Interviewer: The target is a nucleotide pyrophosphohydrolase from a Candidatus Bathyarchaeota archaeon: MDLRIFQNMMKERYGEEDKRRGAYFLFVVLSAEVGELADALKKEKSKNIEEELADIVFCCTALANYFEIDLEKALLSKYVEQTKEQISRKWGEPVEEWKGQNQ

The starting binder is a nanobody, numbered sequentially along its chain: QVQLVESGGGSAQPGGSLRLSCAVSGSTFNLHSVGWFRQAPGKQRELVARIKSYSSTINYADSVKGRFTISRDNGWNTVYLQSNSLKPEDSAVYYCNVRLINVERLGLPSYWGQGTQVTVSS

This is the structural model for those sequences.
């Protein structure tokens, strides 16, 4: 299964609800999964590590859908179609501003 | 401002069953997860089962896998723990736990019920 296909499936399942809940909601969900990965690493349980990595990627696709980002395209452009030196030069570029929901 | 009330505890014989319920009042819009923890005298509180709202992922403690089942209604107003094949080692106070996402503080506070006693005869 391609990442783009998976991301589109998650958009169909969760996209409307995610827009209603907002990006900060999705961020906290992602942050919680990172904490669970840290716990799984501390306990050295391989199956839990696998599940938490899957949850983290899932949360990343939800945020990508929220911002209408093609995650596979972003990964290919950033890490596959550029050399390590080209990537380092671009880390200092400004990002577009995103204003969080105040309400 | 969520309130939790556990019920369904009591006494059971070894091999018996109990169904615990947790009534969740208040808004569940920002619900992250609901779970059951237990604490026996002289022991630390331990996770029994947890279900995440967003992904529907379920986790069980190894000691209860195959014997206990967590479930919920569609609105997340009631969460259940079906506890089968009970053993004396399952005797404990069982607590319902809810975690809500706070988008203003980017936090994930926990809320706890008062607990319900489960006693399995030895």
């Amino acid at each position: 299964m391609d990442l783009r296909i998976f991301q589109n499936m998650m958009k169909e399942r969760y996209g409307e609800e995610d827009k209603r809940r907002g990006a900060y909601f999705l961020f906290v969900v992602l942050s919680a999964e990172v904490g669970e990965l840290a716990d799984a690493l501390k306990k050295e349980k391989s199956k839990n590590i696998e599940e938490e990595l899957a949850d983290i990627v899932f949360c990343c696709t939800a945020l990508a859908n929220y911002f209408e980002i093609d995650l596979e395209k972003a990964l290919l452009s950033k890490y596959v179609e550029q050399t390590k030196e080209q990537i380092s030069r671009k880390w200092g570029e400004p990002v577009e501003e995103w204003k969080g929901q105040n309400q | 401002q969520v309130q939790l009330v556990e019920s369904g505890g009591g006494s059971a014989q070894p091999g018996g069953s109990l169904r615990l319920s947790c009534a969740v009042s208040g808004s569940t819009f920002n619900l992250h997860s609901v779970g059951w923890f237990r604490q026996a005298p002289g022991k630390q509180r331990e996770l029994v089962a947890r279900i995440k709202s967003y992904s529907s992922t379920i986790n069980y403690a190894d000691s209860v896998k195959g014997r206990f089942t967590i479930s919920r209604d569609n609105g997340w107003n009631t969460v259940y723990l079906q506890s089968n094949s009970l053993k004396p080692e399952d005797s404990a106070v069982y607590y319902c736990n809810v975690r809500l996402i706070n988008v203003e503080r980017l936090g994930l506070p926990s809320y706890w019920g008062q607990g319900t006693q489960v006693t399995v005869s030895s």

What is the site like?

Designer: It is helical, with a hydrophobic patch including target Y24, F25, V28 and V29, acidic E33, E36 and D55, and basic R20 and R21. All structures and changes in binding here are computed, not measured. Each candidate is compared with the parent sequence, the best so far.

Interviewer: Binder K52, in CDR2, forms salt bridges with target E33, E36 and D55, while I101, in CDR3, contacts F25 and V28. What are K52→R and I101→E likely to do to binding?

Designer: Likely diminish it. No reliable pose emerges, but arginine keeps the charge, whereas glutamate may suit hydrophobic neighbours poorly.

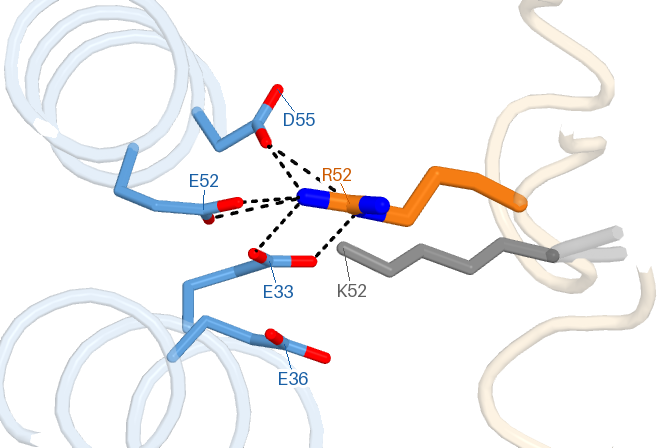
K52→R near target E33, E36, E52 and D55, with old side chains gray, new ones orange and target residues blue. Only one of the repeated predictions is pictured each time, with dashes for its possible hydrogen bonds; only those that persist from model to model count as bonds in the text.

Interviewer: Say we engineer in I101→T and G107→D, where the glycine grazes target V28. Gain, loss, or no real change?

Designer: A predicted loss, with the pose uncertain. Both add polarity beside the hydrophobic patch, which may be costly.

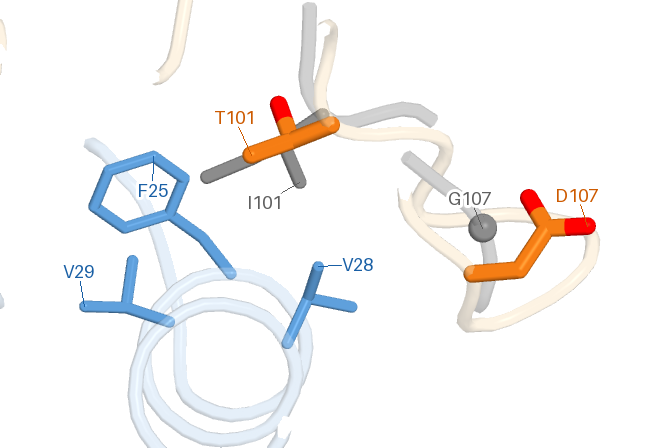
I101→T and G107→D near target F25, V28 and V29.

Interviewer: In CDR3, V103 contacts target Y24 and F25, and L106 contacts Y24, F27 and V28. Are V103→K and L106→I likely to hurt?

Designer: Yes, they likely do. There is no dependable pose, though burying lysine against aromatic rings could be expensive.

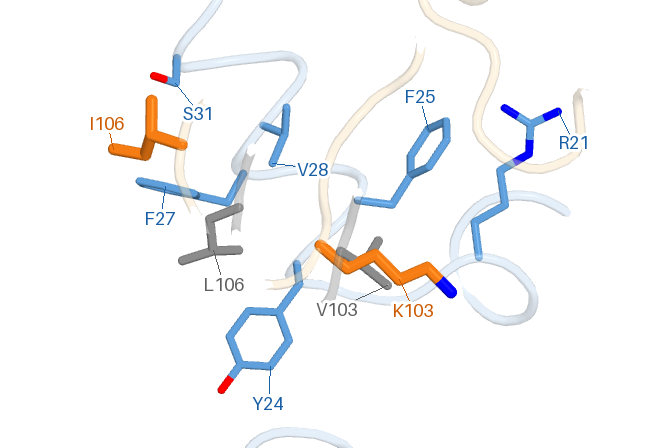
V103→K and L106→I, overlaid on the parent's pose, near target Y24, F25, F27 and V28.

Interviewer: Would you keep or drop K52→Y with L106→I, at the acidic cluster and hydrophobic patch respectively?

Designer: Drop it; predicted binding suffers badly. The pose is unresolved, but tyrosine cannot replace lysine's salt bridges.

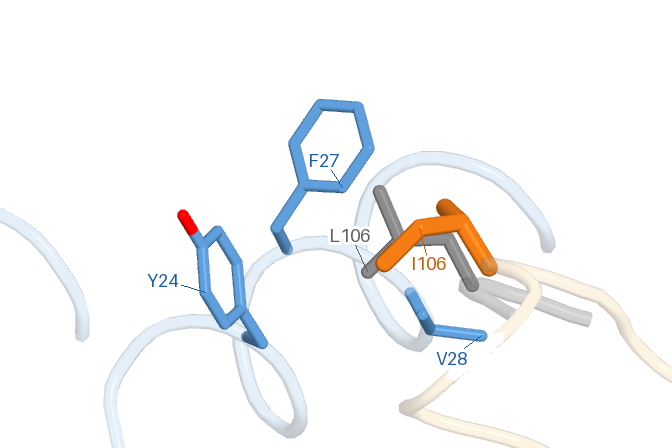
L106→I near target Y24, F27 and V28.

Interviewer: Binder Y54, in CDR2, touches target Y14, D18, L26, V29 and F58, hydrogen-bonding to D18. What might Y54→L do alongside K52→N?

Designer: Likely diminish binding greatly, again without a trustworthy pose. Removing the charge at 52 is a common thread, though neither substitution is isolated.

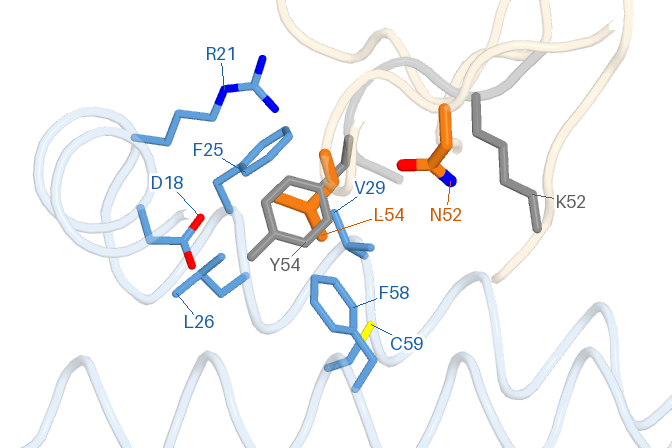
Y54→L and K52→N, with target D18, L26, V29 and F58.

Interviewer: Binder H32, in CDR1, rests against target A32. Say we combine H32→R and Y54→W. Gain or loss?

Designer: A large predicted loss. Both are bulkier and might crowd the site, but no credible pose shows that.

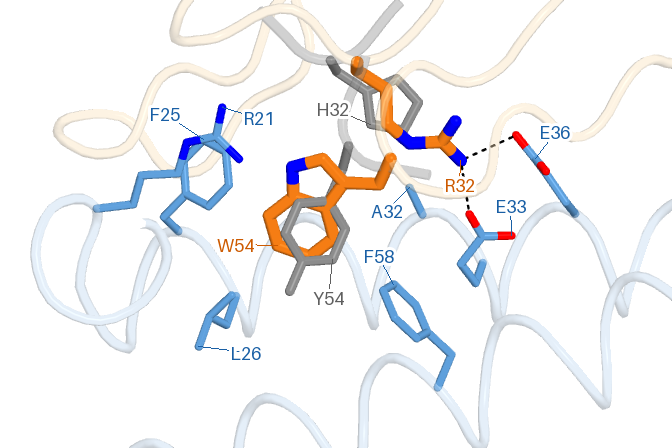
H32→R and Y54→W, with target L26, A32, E33 and F58.

Interviewer: F29, in CDR1, lies against target R20 and R21; T57, in CDR2, has no lasting contact. Would F29→Y with T57→P hurt?

Designer: Yes, that's the prediction. The pose is uncertain; proline might distort CDR2, or the added hydroxyl might fit poorly.

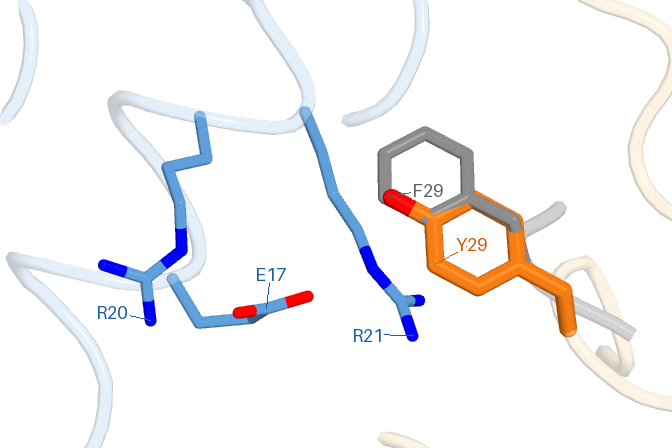
F29→Y near target E17, R20 and R21.

Interviewer: Binder N30 brushes target F25. Keep or drop N30→M with T57→R and L106→I?

Designer: Drop it; modelled binding suffers. R57 forms salt bridges with target E51, E52 and D55, but M30 has no stable contact and I106 loses Y24. Extra salt bridges evidently don't guarantee a gain.

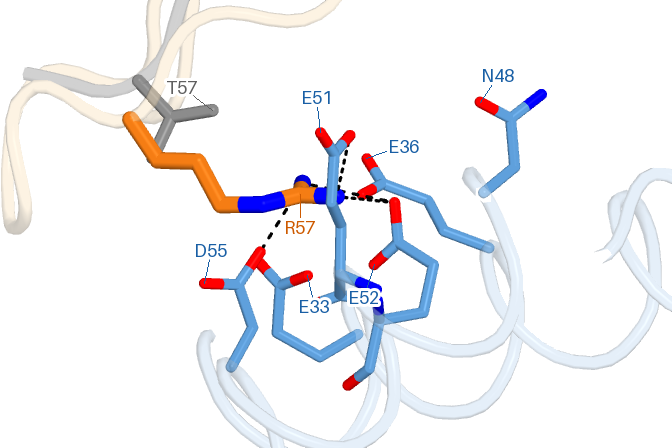
T57→R near target E51, E52 and D55.

Interviewer: Binder S55, in CDR2, skims target Y14 and F58. What about S55→T with H32→Y, beside A32?

Designer: They likely enhance binding, so this becomes the parent sequence. Y32 retains A32 and hydrogen-bonds to target E33, while T55 meets D55. Binder K52 adds a salt bridge to E52, and Y54 trades Y14 for F25. Tyrosine's reach toward the acids may help, though credit is shared.

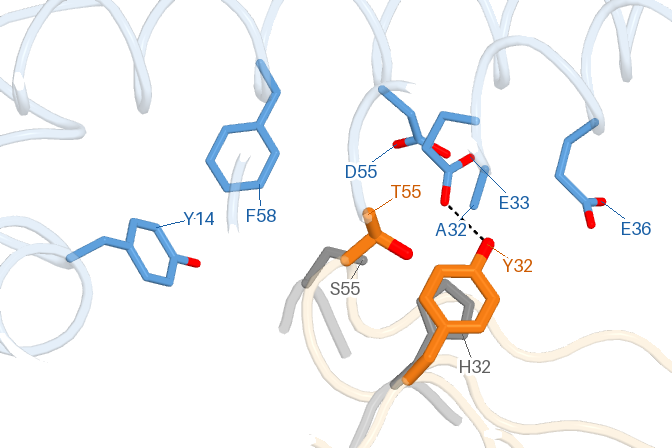
H32→Y and S55→T, with target A32, E33, D55 and F58.

Interviewer: Y54 still bonds to target D18 amid hydrophobic neighbours, I101 contacts F25 and V28, and G107 grazes V28. Say we make Y54→M, I101→A and G107→N. Gain or loss?

Designer: A predicted gain, and all three carry forward. M54 gives up D18 but nestles against F25, V29 and F58. A101 keeps both contacts, and N107 stays peripheral. Binder F29 and L31 gain backbone hydrogen bonds to target R21, and Y32 reaches V29. Slimmer side chains at 54 and 101 may let the loops settle differently.

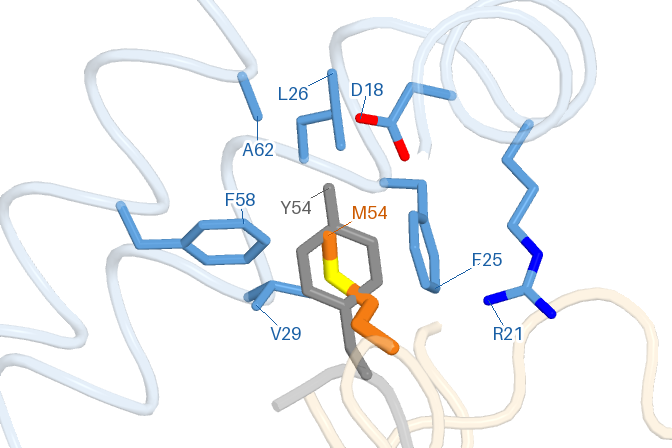
Y54→M near target D18, F25, V29 and F58.

Interviewer: Y32 touches target V29 and A32 and bonds to E33; L106 sits against Y24, F27 and V28. Are Y32→F and L106→N likely to hurt?

Designer: Yes, likely severely. F32 keeps its packing but loses the hydrogen bond, and N106 only brushes F27, V28 and S31. Either loss could matter.

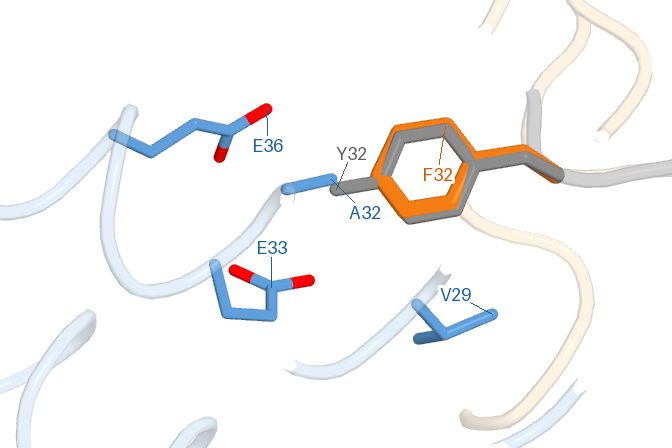
Y32→F near target V29, A32 and E33.

Interviewer: In CDR1, T28 grazes target R21, and N30 now rests on F25. Keep or drop T28→I with N30→L?

Designer: Drop it; predicted binding falls sharply. I28 has no stable contact, L30 moves to V28, F29 loses R20, and L31 loses its bond to R21. The loop seems to shift.

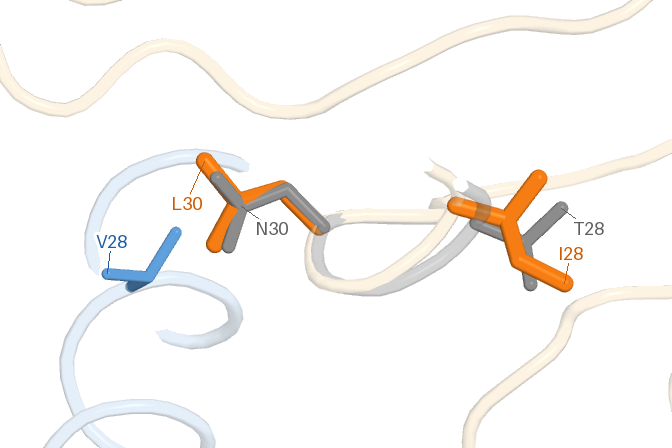
T28→I and N30→L near target V28, with the parent overlaid on the new pose.

Interviewer: F29 and L31 bond to target R21 through their backbones, and Y32 to E33. What are F29→Y, L31→V and Y32→V likely to do?

Designer: Likely diminish binding. All three bonds disappear, although Y29 bonds to R20's backbone and V32 contacts F25 and V29. Binder M54 also loses F25, and L106 loses V28, suggesting a looser fit.

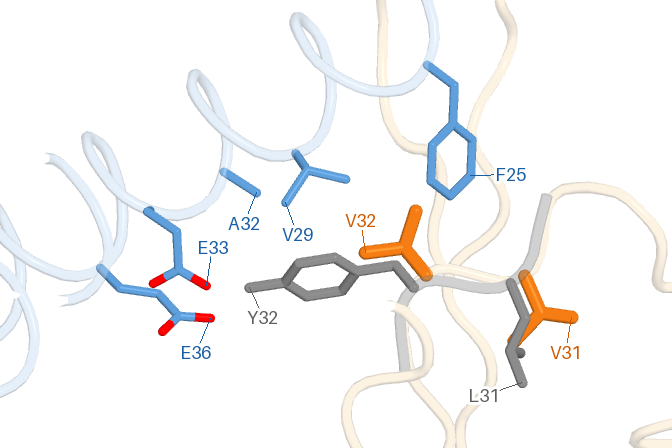
L31→V and Y32→V, with target F25, V29 and E33.

Interviewer: In CDR3, N102 brushes target V28 and L108 leans on it. Say we make N102→D and L108→F. Gain or loss?

Designer: A large predicted loss. D102 stays marginal and F108 adds A32, while binder L31 loses its R21 bond and M54 loses F25. Added charge or bulk may disturb the fit, but the contacts don't explain so large a drop.

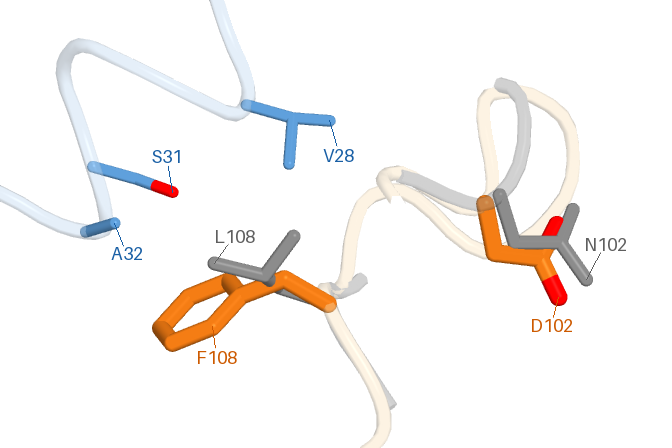
N102→D and L108→F near target V28, S31 and A32.

Interviewer: Would L31→V with Y32→G hurt, at the residues bonding to target R21 and E33?

Designer: Yes, heavily, by prediction. V31 only skims R21 and F25, and G32 makes no lasting contact. Glycine presumably leaves a gap where the ring sat.

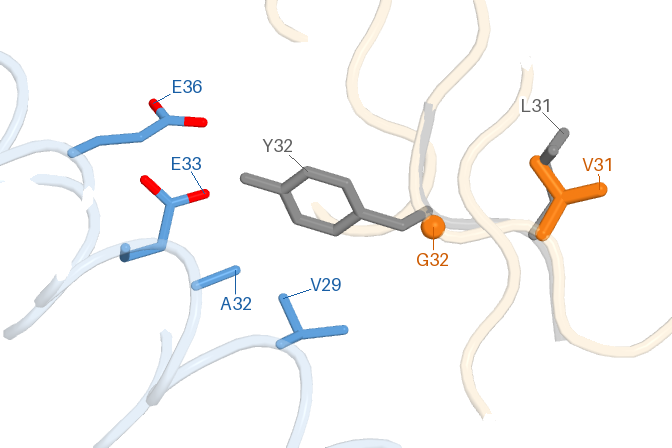
L31→V and Y32→G, with target V29, A32 and E33.

Interviewer: N30 contacts target F25, and S53, in CDR2, grazes R21. Keep or drop N30→L with S53→D?

Designer: Keep it; predicted binding improves. L30 stays on F25, and D53 forms a salt bridge with R21, perhaps offsetting L31's lost bond there. T55 regains D55, while M54 loses F25. N30→L also appeared in a losing candidate, so its effect may depend on its partner.

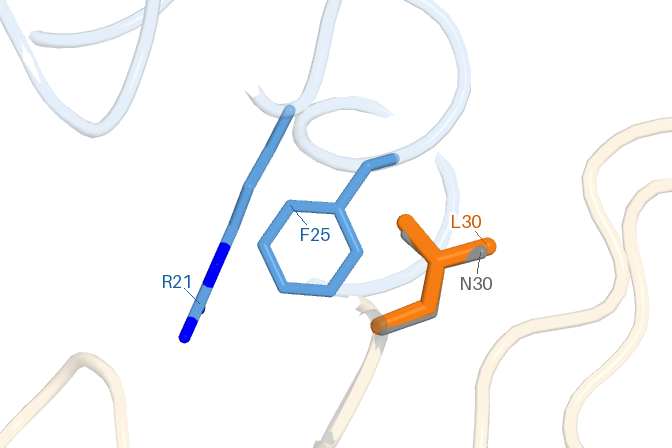
N30→L near target R21 and F25.

Interviewer: Which design is best overall?

Designer: That one, carrying N30→L, H32→Y, S53→D, Y54→M, S55→T, I101→A and G107→N. It is predicted to bind far better than the start, with moderate confidence in its interface: QVQLVESGGGSAQPGGSLRLSCAVSGSTFLLYSVGWFRQAPGKQRELVARIKDMTSTINYADSVKGRFTISRDNGWNTVYLQSNSLKPEDSAVYYCNVRLANVERLNLPSYWGQGTQVTVSS

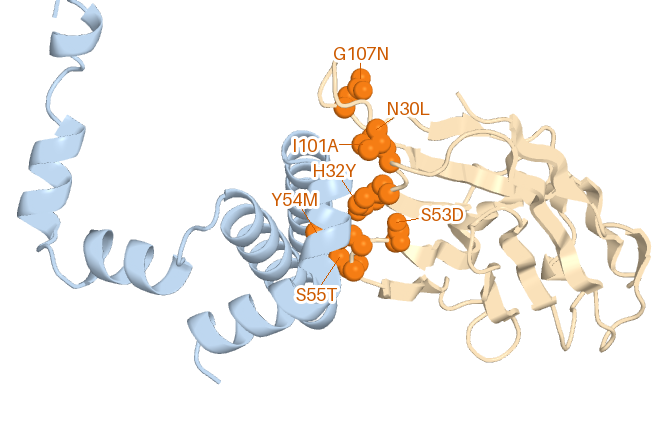
The final complex, with the target pale blue, the binder pale orange and changed side chains as orange spheres.

Interviewer: What does this target want from a binder?

Designer: The predictions favor matched charges around a hydrophobic core. Binder K52 serves target E33, E36, E52 and D55, with R50 also pairing with E36, while D53 and F29 engage R21. Position 32 suits tyrosine, which both packs and bonds to E33. Flexible M54 fits against L26, V29 and F58, and nonpolar L30, A101, V103, L106 and L108 cover the patch from Y24 to V28.

They disfavor replacing K52, Y32 or L106, putting charges against that patch, and adding bulk at 54 or 108. Every substitution came with others, so these preferences remain inferences.